The site on this target, an antibiotic biosynthesis monooxygenase from the Bacteroidota/Chlorobiota group, posed a mixed chemical problem. Charged and aromatic side chains on a helical stretch lay near strands and a proline-bearing loop, so a binder had to accommodate both polar and nonpolar surfaces. All structures and binding outcomes here were computed rather than measured.

Target sequence: MGSPLVRIVRLTLRPDAVDAFREIFEKAAPVIRSSPGCISLELWADARFPNIVTTHSRWENAEALEHYRSSPFFRQTWARTKTLFAAPPFAASHVVAG

Starting nanobody: QVQLQESGGGLVQAGGSLRLSCAASERTYIIFVMGWFRQGPGKEREFAAAIDLVNDRTYYADSVKGRFTISRDNDKNTVYLQMNSLKPDDTAVYYCAARDEYSSPIPPGESDYDYWGQGTQVTVSS

Residues were numbered sequentially along each chain, not by an antibody scheme. The nanobody's CDR1 mainly faced the helical stretch, and CDR3 mainly the strands and adjoining loop. Each round mutated the parent sequence, the best design up to that point.

In the first round, D100T+Y115K gave a binder predicted to grip the target far more loosely than the parent sequence. In CDR3, D100 had formed a salt bridge with target R69 and a backbone hydrogen bond to target R7, while Y115 only grazed target E66. No reliable complex emerged, plausibly because threonine cannot preserve the charge pair.

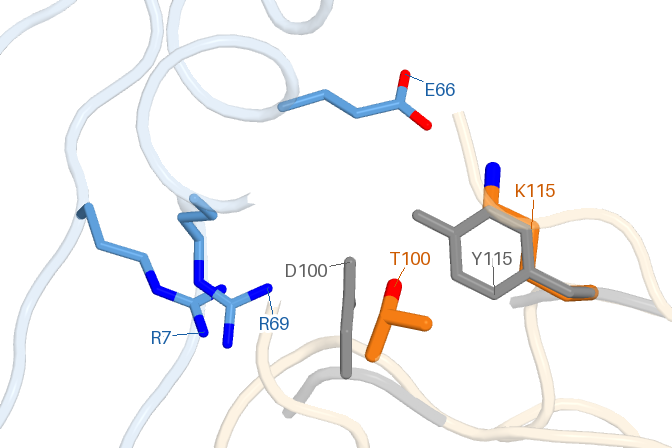
D100T+Y115K overlaid on the parent pose near target R7, E66 and R69, with old side chains gray, new ones orange and target residues blue. The close-ups each come from a single predicted structure, whose polar contacts are dashed; the description keeps to bonds found in a majority of the models.

For Y29R+D100G, the predicted outcome was much worse. Y29 in CDR1 had lain against target E66, R69 and S70 and hydrogen-bonded to R69. The variant could not be placed with confidence. Adding a positive charge beside that arginine while removing its acidic partner was probably unfavorable.

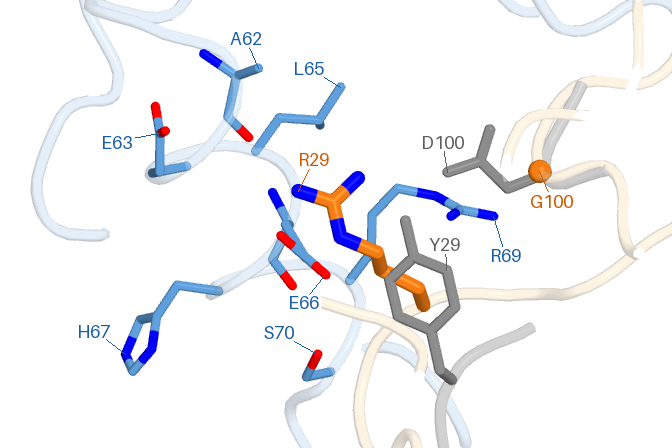
Y29R+D100G overlaid on the parent pose near target E66, R69 and S70.

I30F+E101T seemed to hurt predicted binding severely. I30 in CDR1 had nestled against target F74 and W78, and E101 in CDR3 had touched target A92 and hydrogen-bonded to the backbone of S93. The binding mode became uncertain. Phenylalanine may have been too bulky, or threonine too short.

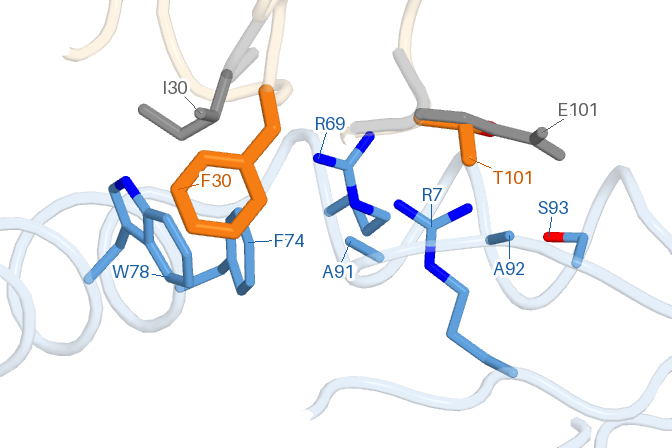
I30F+E101T overlaid on the parent pose near target F74, W78, A92 and S93.

With V33T+E101K, the modelled grip was far looser. V33 in CDR1 had made no steady target contact, and no dependable pose remained. Lysine cannot accept a hydrogen bond as glutamate does, although a polar residue at 33 could also have disturbed the nanobody itself.

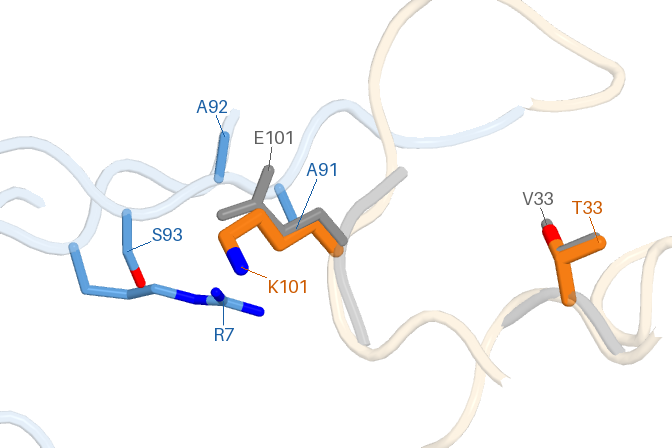
V33T+E101K overlaid on the parent pose near target R7, A92 and S93.

The prediction for T28H+S103R was much better. In CDR1, H28 gave up threonine's hydrogen bond to the backbone of target S70, but kept contact with R75 and added P72. In CDR3, R103 retained serine's contact with target F90 and extended to A92. Binder I30 also gained contact with target R75. The larger side chains may have covered more surface, though neither was tested alone. This variant became the parent sequence.

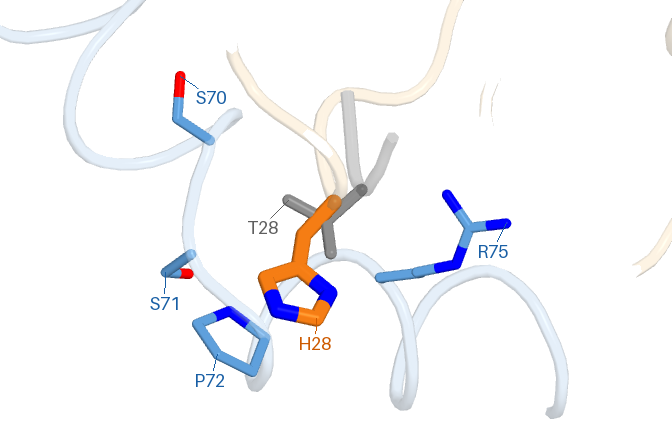
T28H with target S70, S71, P72 and R75.

I30L+D100S appeared to damage predicted binding badly, and the complex was left unresolved. Serine removed the charge facing target R69, while leucine's shifted branch point may have fitted target F74, R75 and W78 less well.

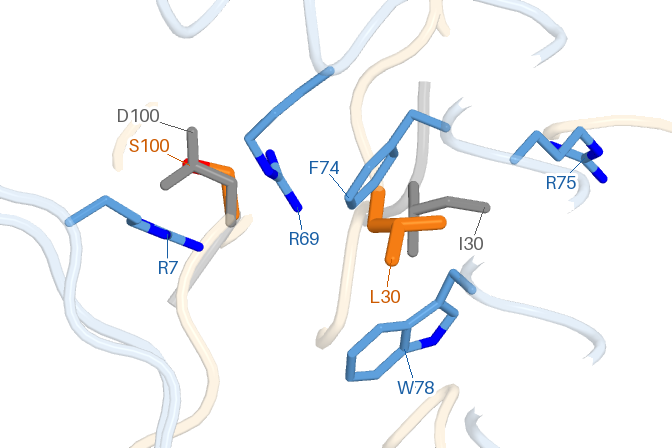
I30L+D100S overlaid on the parent pose near target R69, F74, R75 and W78.

Once V54F+Y102Q was introduced, the binder was expected to hold far more weakly. V54 in CDR2 had by then only brushed target P89. Y102 in CDR3 had rested on target P88 and P89 and shared a backbone hydrogen bond with A91. No trustworthy pose was found, perhaps because glutamine lacks a ring to lay against prolines.

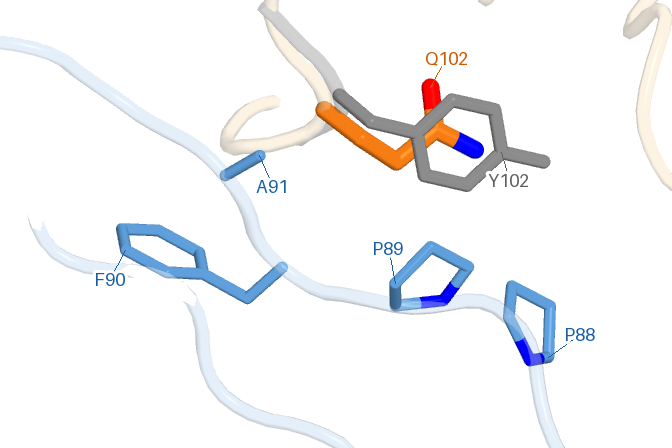
Y102Q with target P88, P89, F90 and A91.

In short, E26Y+R103S was predicted to be much worse. E26 in CDR1 had touched target S70, and the variant had no settled placement. Restoring serine presumably forfeited the reach to target A92, but serine had supported a pose in the starting design, so the bulky tyrosine may have contributed.

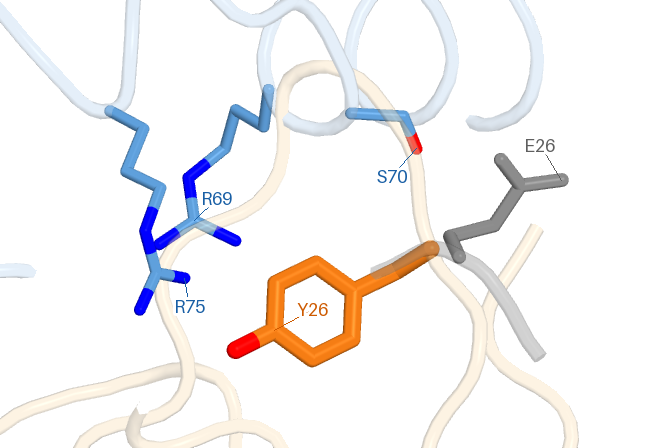
E26Y overlaid on the parent pose near target R69, S70 and R75.

Y29W+R103D seemed strongly detrimental to computed binding and yielded no credible complex. Tryptophan lacked tyrosine's hydroxyl and needed more room beside target R69, while aspartate put a short, charged group by target F90 and A92.

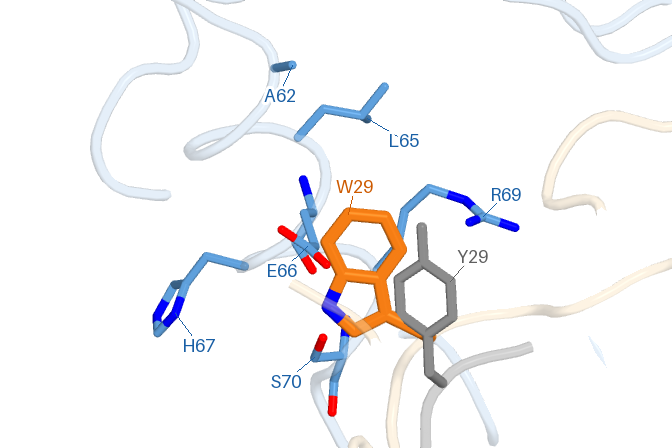
Y29W overlaid on the parent pose near target E66, R69 and S70.

V54S+Y102T left the predicted hold far weaker, with the docking uncertain. Both replacements were small and polar, and probably covered target P88 and P89 poorly. As with glutamine, the ring at binder position 102 was lost.

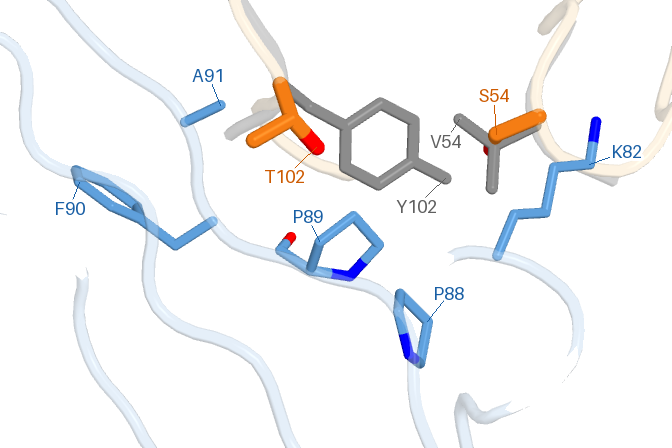
V54S+Y102T overlaid on the parent pose near target P88, P89 and A91.

The computed verdict on Y29F+D100E was much worse. These conservative mutations kept the ring and the negative charge, yet no reliable pose survived. Target R69 may have required the tyrosine hydroxyl, the shorter reach of aspartate, or both.

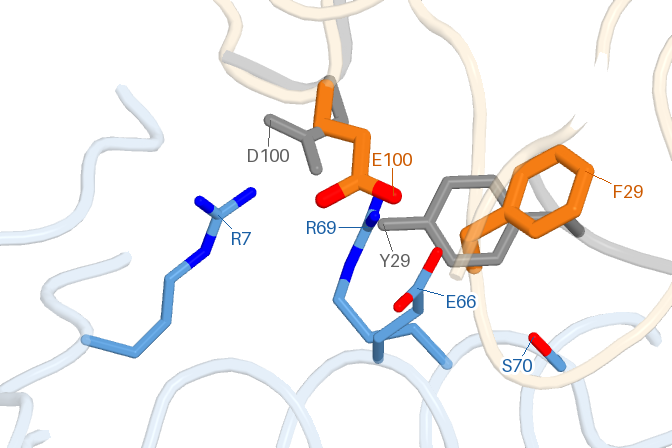
Y29F+D100E overlaid on the parent pose near target R7, E66, R69 and S70.

E26M+F32L appeared to impair predicted binding heavily, and the interface could not be defined. F32 in CDR1 had sat against target W78 and A91, a span that leucine may have been too small to fill. Methionine also removed a polar group beside target S70.

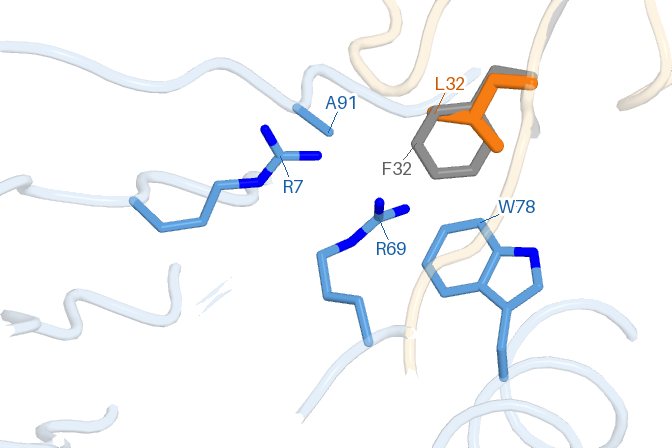
F32L overlaid on the parent pose near target W78 and A91.

With Y29D+I30L, the binder was predicted to grip much more loosely. D29 left tyrosine's site at target E66, R69 and S70 and instead met W78, with a backbone hydrogen bond. L30 kept its backbone bond to target R69 and lay against R69 and F74, but lost R75 and W78. Binder E26 gained a hydrogen bond to target S70, whereas H28 lost target R75 and binder R27 approached that like charge. CDR1 had apparently shifted into a poorer fit.

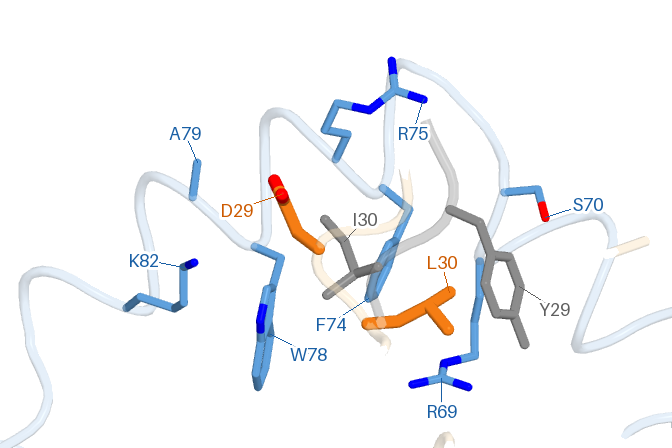
Y29D+I30L with target R69, S70, F74, R75 and W78.

For Y29R+E101G, the prediction was far worse, and no pose was dependable. Arginine again placed a like charge near target R69, and glycine had no side chain to reach target A92 or S93.

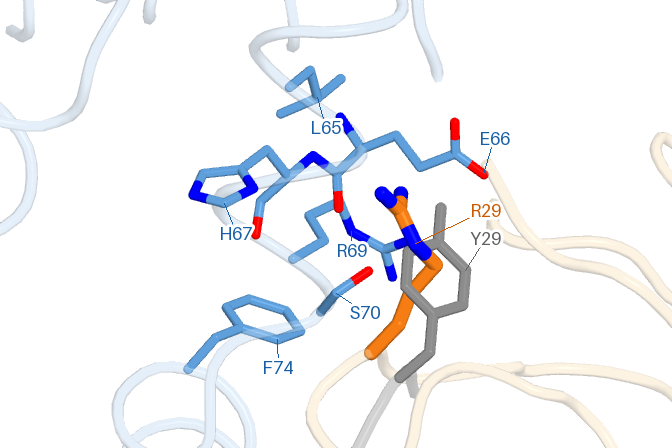
Y29R overlaid on the parent pose near target E66, R69 and S70.

H28N+L53V seemed to help predicted binding. N28 kept histidine's contacts with target P72 and R75 and added S71, suggesting that the compact amide fitted this turn well. Binder position 53 in CDR2 made no steady contact before or after, although an indirect effect could not be excluded. Both mutations were carried into the parent sequence.

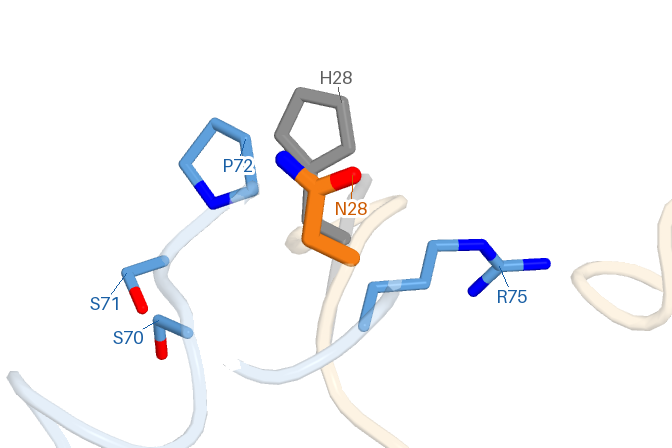
H28N with target S70, S71, P72 and R75.

After E101R+Y115L, the expected grip was far weaker, and the complex could not be modelled reliably. Y115 had scarcely reached target E66, so the likelier cause was replacing the hydrogen-bond acceptor facing target S93 with a positive group near target R7.

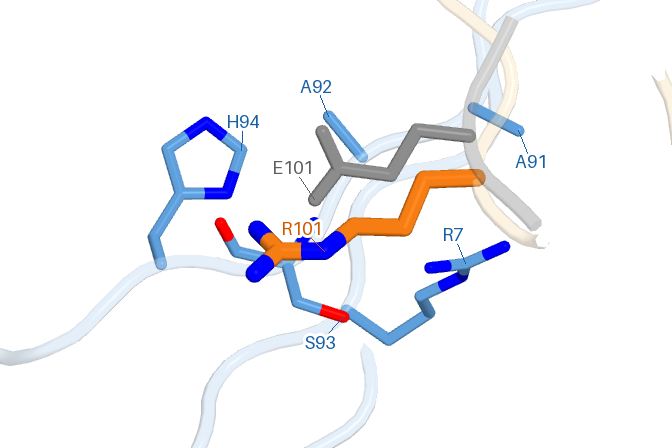
E101R overlaid on the parent pose near target R7, A92 and S93.

The best design overall carried T28N+L53V+S103R relative to the start. It was predicted to bind far better, with a confidently modelled interface.

Final sequence: QVQLQESGGGLVQAGGSLRLSCAASERNYIIFVMGWFRQGPGKEREFAAAIDVVNDRTYYADSVKGRFTISRDNDKNTVYLQMNSLKPDDTAVYYCAARDEYRSPIPPGESDYDYWGQGTQVTVSS

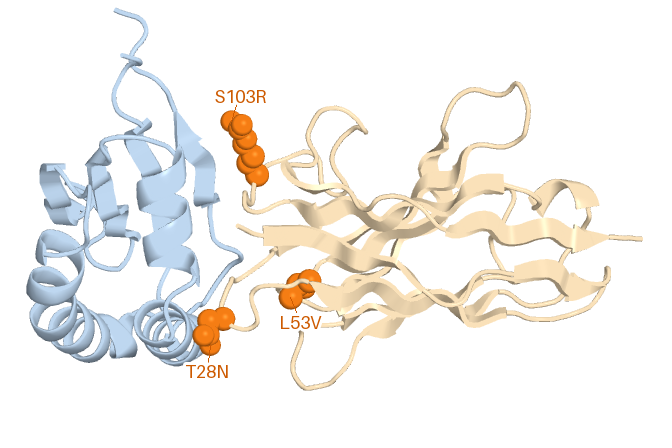
The final complex, with the target pale blue, the binder pale orange and the side chains that differ from the start as orange spheres.

Because mutations came in pairs, the preferences at single positions remained inferences. The predictions favored binder Y29 and D100 around target R69, supplying a hydrogen-bonding ring and a short acid. They favored branched I30 and aromatic F32 against the target's F74 and W78 patch, E101 as an acceptor at the S93 backbone, and the Y102 ring over P88 and P89. Backbone hydrogen bonds from binder V2 and R27 to target E66 and R75 supported this core. Gains came with changes at its edges, ending with a compact amide at 28 against target S71, P72 and R75 and a long arginine at 103 across target F90 and A92. The predictions argued against losing the acids, adding positive charge near target R69 or R7, and reshaping the core's aromatic and branched side chains, even conservatively.